User: My target is a TF-B3 domain-containing protein from Saliceae. What is its binding site like?

Target sequence: MEIFNKQLTRVDIDRQLVLPNNTRREALPFQGTRDIVIPITFGHDGVEVDVHCSCTTRRIAFTRGWVEIARNLRFNAGDFVALRREDNGRYKMTVRSGCLSRRRERERSGKEDRSDDQVI

Starting minibinder, 90 residues: GALELLKRLFSGSDRDLIEIFAEFIRETRKELRRLSRSERRRYIEDVKAALNYYLMEFGDIMEERGYSEETIDYVEDEIWKRFEKVLAAQ

Backbone model:
């Protein structure tokens, strides 16, 4: 089940990920608290990071853990990220590049399908 | 410092909240000058996380006190800009 999908801004990369207004909030495990830690698997390698998620009346955001992993995995403004909750209850984040030159390189290798469905 | 102009948007004891961020930024600069290059990366991640937490609490307090979302967002962005200048200066 997809919880949200967002095109990243520079602020999302540098400060915190602000979740979009159409986020499926019921899928996030707040359970009566305003601050939680979500173990999120990034990519197919299974890199798991504990991401702090805070909910206020004004917004939901990923804070601690997010900026570091976004830097380490080299996410860029314009990239698309999607958070999904899988059937086993685990949270997985995937990224699709917004950069045409990176997409062109993958297409040149003959793996166009994989460049569109990159799993991180 | 640079956050003194922001206090004009606030009244009474609410101005003290702005000074808390000014002090946080000053302490961050002081610690960055003390730390070795190998220590700075982890420290920067930690202080960004702390700033995020403080600003989310700040926003809730200010909303409860009747400040507009526009004002709160503006102040949060200005605090981040000042903080980011400190990180960049190293």
């Amino acid at each position: 089940m997809e919880i949200f999908n967002k095109q990243l801004t520079r602020v999302d990369i540098d400060r915190q990920l602000v979740l979009p207004n159409n986020t499926r909030r019921e899928a996030l495990p707040f359970q009566g608290t305003r601050d939680i830690v979500i173990p999120i698997t990034f990519g197919h390698d299974g890199v798991e990071v504990d991401v702090h998620c805070s909910c206020t009346t004004r917004r939901i955001a990923f804070t601690r853990g997010w900026v570091e992993i976004a830097r380490n995995l080299r996410f860029n403004a314009g990239d698309f990220v999607a958070l999904r909750r899988e059937d086993n209850g685990r949270y997985k984040m995937t990224v699709r590049s917004g950069c045409l030159s990176r997409r062109r390189e993958r297409e040149r290798s003959g793996k166009e399908d994989r460049s569109d469905d990159q799993v991180i | 410092g640079a956050l003194e102009l922001l206090k004009r948007l606030f009244s009474g004891s609410d101005r003290d909240l702005i000074e808390i961020f000014a002090e946080f930024i000053r302490e961050t600069r002081k610690e960055l000058r003390r730390l070795s290059r190998s220590e700075r990366r982890r420290y920067i991640e930690d202080v960004k996380a702390a700033l995020n937490y403080y600003l989310m609490e700040f926003g809730d307090i200010m909303e409860e006190r009747g400040y507009s979302e526009e004002t709160i967002d503006y102040v949060e962005d200005e605090i981040w800009k000042r903080f980011e200048k400190v990180l960049a200066a190293q």

Expert: The site spans strands, loops and helices and is rich in arginine, including target Arg15, Arg34, Arg58, Arg59, Arg64 and Arg71. The binder meets it with its third and fourth helices. Every structure and outcome here is a computed prediction, with no lab measurement behind it.

User: Evaluate how the binder mutations Arg41Lys and Asn52Lys affect the starting design.

Expert: This variant probably underperforms it by a wide margin. Binder Arg41 sits near the like charge of target Arg71, and lysine keeps that charge. Binder Asn52 hydrogen-bonds to target Gln16 and the Arg15 backbone, a snug arrangement that a long, positive lysine may disrupt. The variant has no reliable modelled placement, so the start remains the working design.

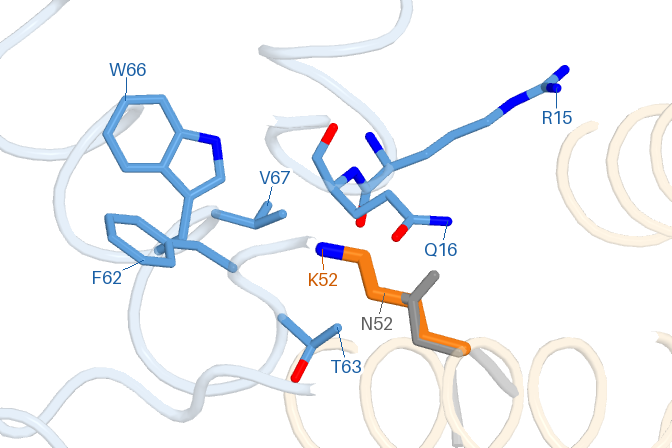
Asn52Lys near target Arg15, Gln16 and Thr63, with the old side chain gray, the new one orange and target residues blue. Only one of the repeated predictions is pictured each time, with dashes for its possible hydrogen bonds; the description keeps to bonds found in a majority of the models.

User: Is the Glu45Phe, Phe58Leu and Gly59Leu variant better, worse or the same?

Expert: Far worse, by prediction, and it is dropped. Binder Glu45 forms a salt bridge with target Arg71, which phenylalanine cannot make. Binder Phe58 has no steady target contact, and Gly59 only grazes target Arg58, where leucine would add bulk. With the new complex uncertain, no single mutation can be blamed.

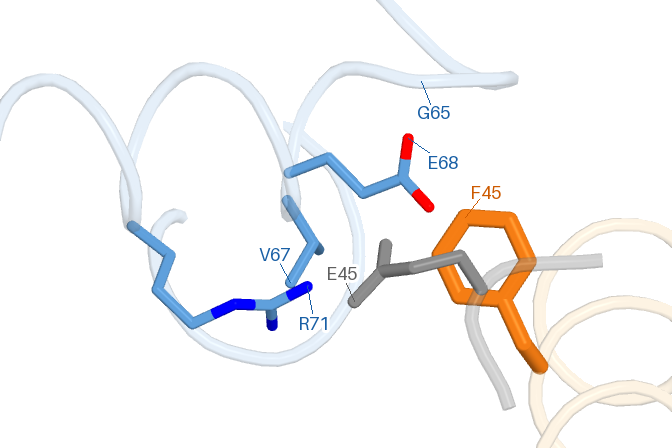
Glu45Phe beside target Val67, Glu68 and Arg71.

User: Is binding diminished with Ala49Asp, Met56Ile and Val75Ile?

Expert: Yes, predicted binding is greatly diminished. Binder Ala49 rests against target Arg64, while binder Met56 lies across target Ser54, Thr56 and Ala61. Binder Val75 makes no lasting contact. Branched isoleucine might fit that strand surface less well than flexible methionine, but there is no dependable pose to check. The working design stays.

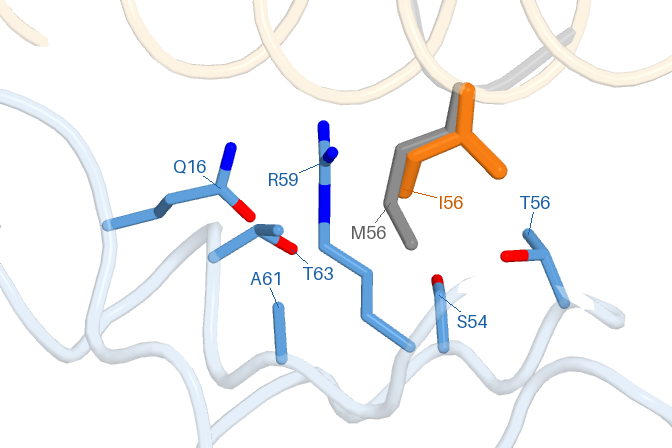
Met56Ile with target Ser54, Thr56 and Ala61.

User: Compare the Asp60Tyr, Glu63Asn and Trp80Tyr variant with the working design: which binds more tightly?

Expert: The working design is expected to, by far, and is retained. Its Asp60 pairs with target Arg34, its Glu63 hydrogen-bonds to target Thr57, and its Trp80 leans on target Arg15. Removing acids and shrinking an aromatic ring could each cost grip on this positive surface, though the variant's own contacts are unresolved.

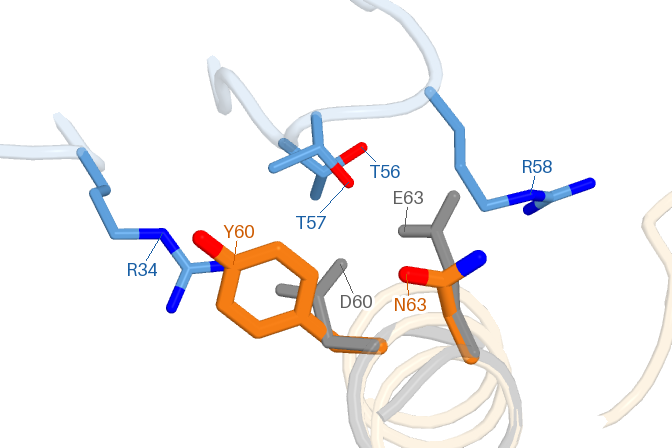
Asp60Tyr and Glu63Asn near target Arg34, Thr56, Thr57 and Arg58.

User: So if I introduce Asp77Glu and Trp80Glu, does binding go down?

Expert: Yes, predicted binding drops sharply. On the binder's fourth helix, Asp77 forms a salt bridge with target Arg15 while Trp80 lies against the same arginine. The variant finds no convincing placement and is discarded, suggesting that extra charge cannot replace the fit of a short acid and a broad ring.

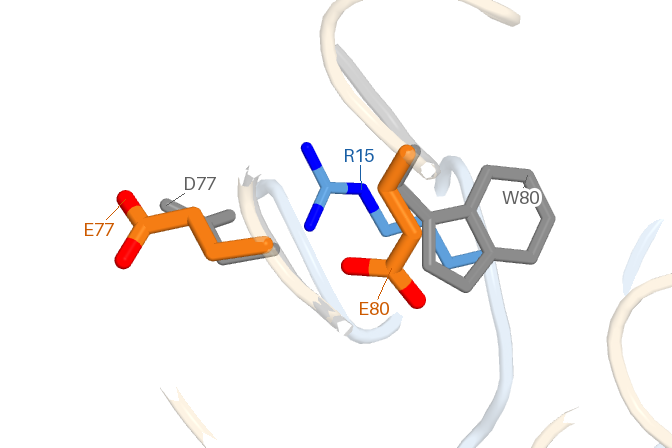
Trp80Glu and Asp77Glu around target Arg15.

User: What is the net effect of Asn52Asp, Met56Ile and Gly59Leu?

Expert: A large net loss in computed binding, so none is kept. Aspartate lacks the amide hydrogen-bond donor that binder Asn52 offers near target Arg15 and Gln16. The other mutations reshape the surface facing target Thr56 and Arg58. Any of them could contribute, and the modelled complex is too uncertain to say which.

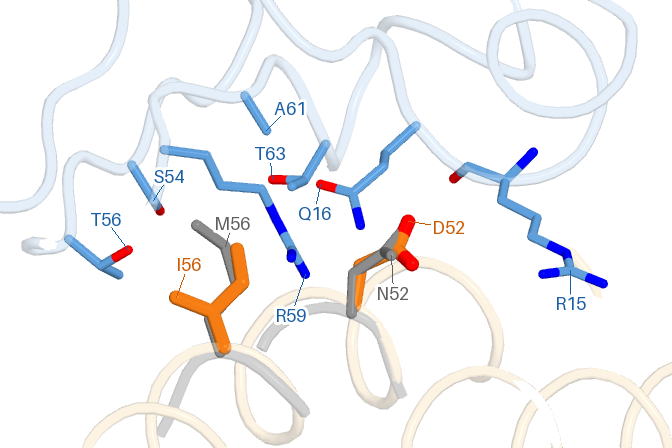
Met56Ile and Asn52Asp near target Arg15, Gln16, Ser54 and Thr56.

User: Evaluate Glu45Phe, Ala49Asp and Asp60Glu together.

Expert: This variant probably outperforms the working design, and it takes over that role. Binder Phe45 gives up the salt bridge to target Arg71 and lies against target Val67, Glu68 and Arg71, whose carbon-rich stretches can suit a ring. Binder Asp49 still touches target Arg64 and adds a salt bridge to it. The longer binder Glu60 retains target Arg34 and Thr56 and gains hydrogen bonds to target Thr57.

Elsewhere, binder Arg42 now pairs with target Glu68, while binder Asp46 loses its bridge to target Arg64. The credit belongs to the set. Still, Glu45Phe and Ala49Asp are evidently tolerated here, which casts suspicion on their earlier companions.

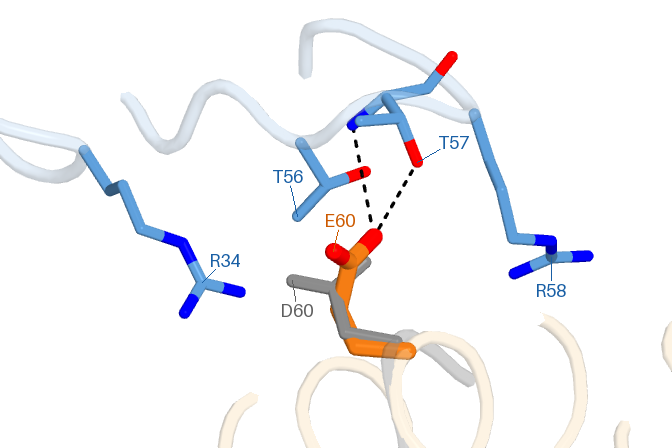
Asp60Glu with target Arg34, Thr56, Thr57 and Arg58.

User: Is adding Asp16Glu, Glu27Ala and Gly59Leu better, worse or the same?

Expert: Much worse in the prediction, so they are left out. Binder Asp16 and Glu27 lie on the second helix without steady target contacts, and the variant cannot be placed confidently. Gly59Leu has accompanied a steep loss each time, hinting that bulk beside target Arg58 is unwelcome.

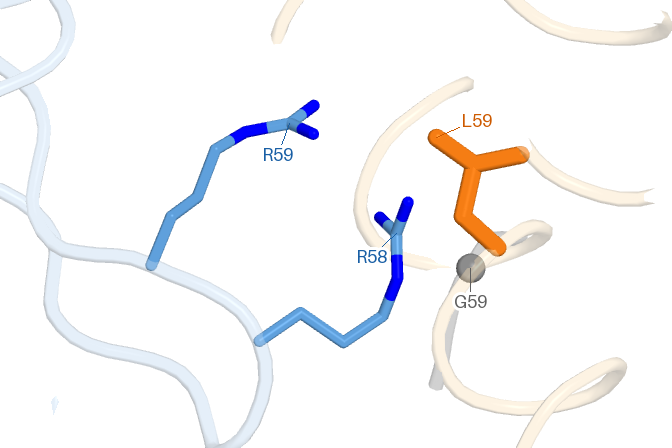
Gly59Leu near target Arg58 and Arg59.

User: Is binding diminished with Thr28Val and Val47Ala?

Expert: No, it is predicted to be enhanced, and both join the working design. Neither binder position, on the second and third helices respectively, steadily touches the target before or after, so contacts do not explain the gain. The binder's own helices may settle together better.

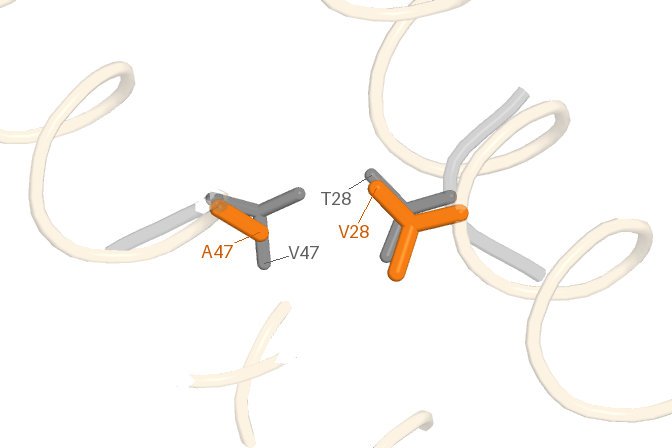
Thr28Val and Val47Ala in the binder.

User: Which binds more tightly, the working design or its Ser13Glu and Glu69Asp variant?

Expert: The working design does, by prediction, and it stays. Binder position 13 is in a loop and has no steady target contact either way. Binder Glu69 forms a salt bridge with target Arg58, and so does the shorter Asp69. The contacts leave this loss unexplained.

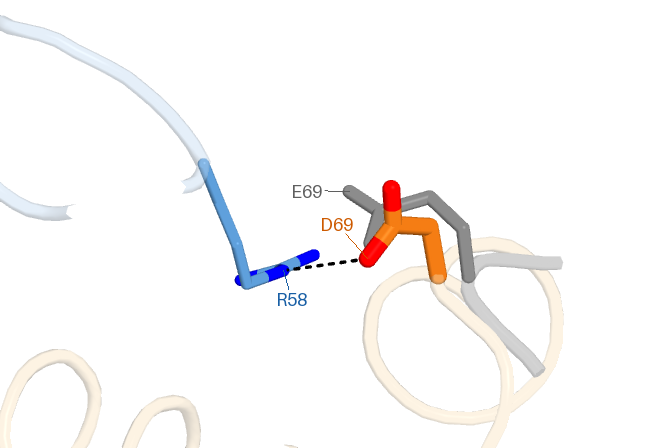
Glu69Asp beside target Arg58.

User: If I introduce Glu23Arg and Tyr54Arg, does binding go down?

Expert: Yes, modelled binding falls steeply, and the pair is rejected. Neither position steadily contacts the target, before or after. Yet binder Arg41 loses a hydrogen bond to target Asn72, binder Asn52 leaves target Thr63, and binder Glu57 loses a salt bridge to target Arg34. Added positive charge or a disturbed binder fold might act indirectly.

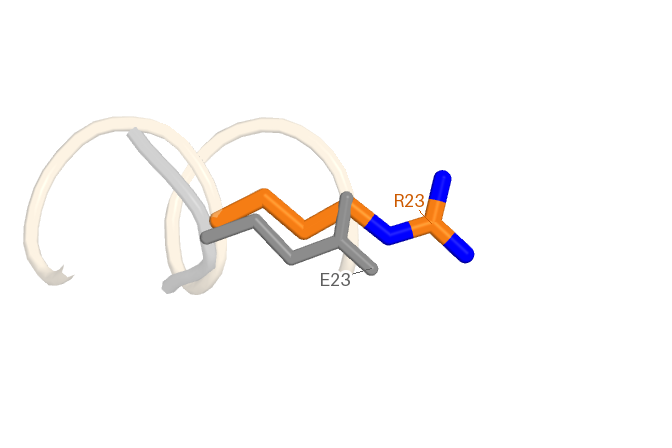
Glu23Arg in the binder.

User: What is the net effect of Arg41Asp, Glu60Asn and Glu76Lys?

Expert: A heavy predicted loss, leaving the working design unchanged. Binder Arg41 hydrogen-bonds to target Asn72, binder Glu60 pairs with target Arg34, and binder Glu76 bridges target Arg58 and Arg59. No trustworthy pose emerges, but neutralizing one acid and reversing another's charge plausibly weakens attraction to those arginines.

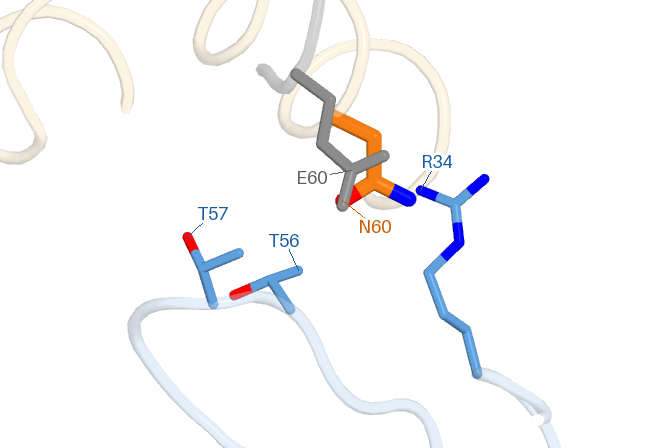
Glu60Asn near target Arg34, Thr56 and Thr57.

User: Evaluate Phe45Leu with Ile72Lys.

Expert: It probably underperforms the working design badly, and is set aside. Leucine offers less surface than binder Phe45 to target Val67, Glu68 and Arg71. Binder Ile72 nestles against target Arg58, where lysine would bring a like charge. Both explanations are inferences, since the variant's placement is unclear.

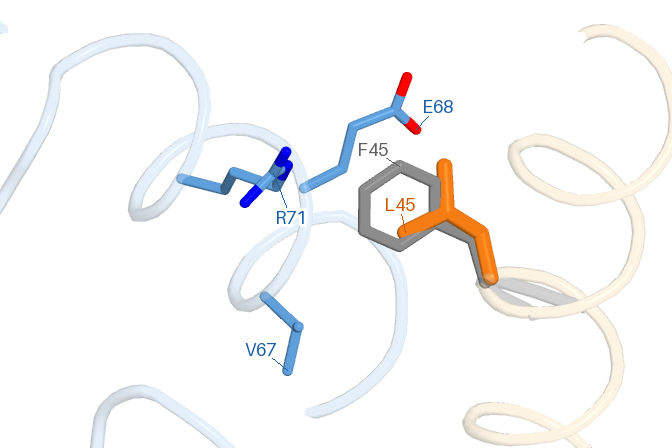
Phe45Leu with target Val67, Glu68 and Arg71.

User: Is Glu23Arg with Phe58Leu better, worse or the same?

Expert: About the same in predicted binding, so the working design stands. Neither position holds a target contact in either form, though binder Glu63 stops resting on target Arg58. Tolerance of this pair points toward Tyr54Arg in the earlier Glu23Arg variant, and further toward Gly59Leu in the earlier Phe58Leu variant.

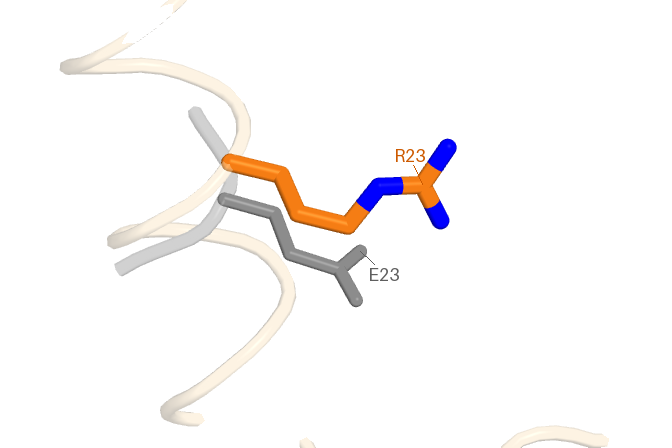
The binder's Glu23Arg mutation.

User: Is binding diminished with Phe45Asn, Glu57Gln and Glu60Gln?

Expert: Yes, it is expected to be diminished, and these are not carried forward. Binder Asn45 merely brushes target Glu68, where the ring covered a patch. Binder Gln57 and Gln60 lose the acids' salt bridges to target Arg34, and only Gln60 keeps faint contact. Binder Arg41 and Arg42 also let go of target Asn72 and Glu68, respectively. Lost packing and lost charge may both matter.

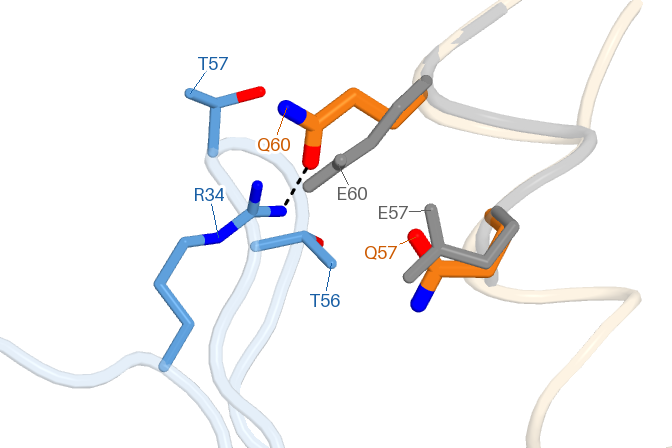
Glu60Gln and Glu57Gln near target Arg34, Thr56 and Thr57.

User: Compare the Gly59Gln and Glu69Gln variant with the working design: which binds more tightly?

Expert: The working design, by a large predicted margin, so it is kept. Glutamine removes the charge that binder Glu69 pairs with target Arg58, and adds bulk where binder Gly59 skims that same arginine. Either could hurt, and the variant yields no reliable complex to tell them apart.

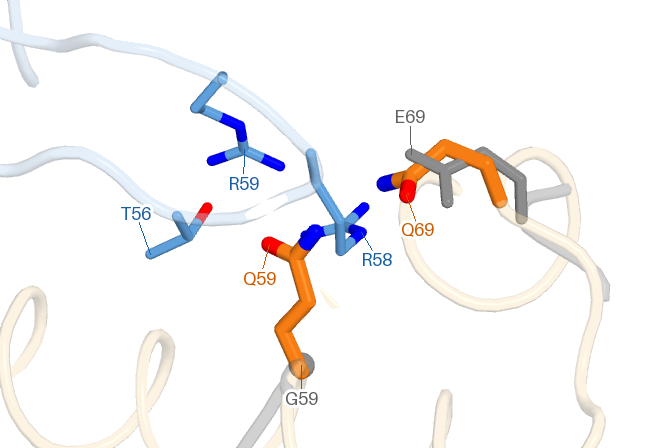
Glu69Gln and Gly59Gln near target Thr56, Arg58 and Arg59.

User: Which design is best overall?

Expert: The one carrying Thr28Val, Glu45Phe, Val47Ala, Ala49Asp and Asp60Glu. It is predicted to bind far better than the start, with a confidently modelled interface.

Final sequence: GALELLKRLFSGSDRDLIEIFAEFIREVRKELRRLSRSERRRYIFDAKDALNYYLMEFGEIMEERGYSEETIDYVEDEIWKRFEKVLAAQ

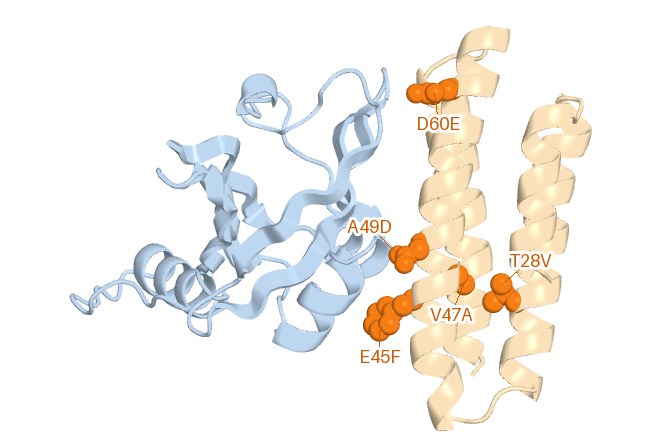
The final complex, with the target pale blue, the binder pale orange and side chains that differ from the start as orange spheres.

User: What does this target want from a binder?

Expert: The predictions favor acids facing its arginines: binder Asp49 at target Arg64, binder Glu57 and Glu60 at target Arg34, binder Glu69, Asp73 and Glu76 around target Arg58 and Arg59, and binder Asp77 and Glu84 at target Arg15.

Among those charges they favor nonpolar surfaces: aromatic binder Phe45 on target Val67, Glu68 and Arg71, binder Trp80 on target Arg15, flexible binder Met56 across target Ser54, Thr56 and Arg59, and binder Ile72 on target Arg58. Binder Arg41, Lys48, Asn52 and Glu63 supply hydrogen bonds, and binder Arg42 pairs with target Glu68. Away from the interface, binder Val28 and Ala47 are favored together.

They disfavor variants that neutralize or reverse the acids facing target Arg34, Arg58 and Arg59, enlarge binder Gly59, put isoleucine at binder position 56, replace the final design's rings at 45 or 80, or put charge at its positions 52, 54 or 72. Because the mutations come in groups, each single-position lesson remains an inference.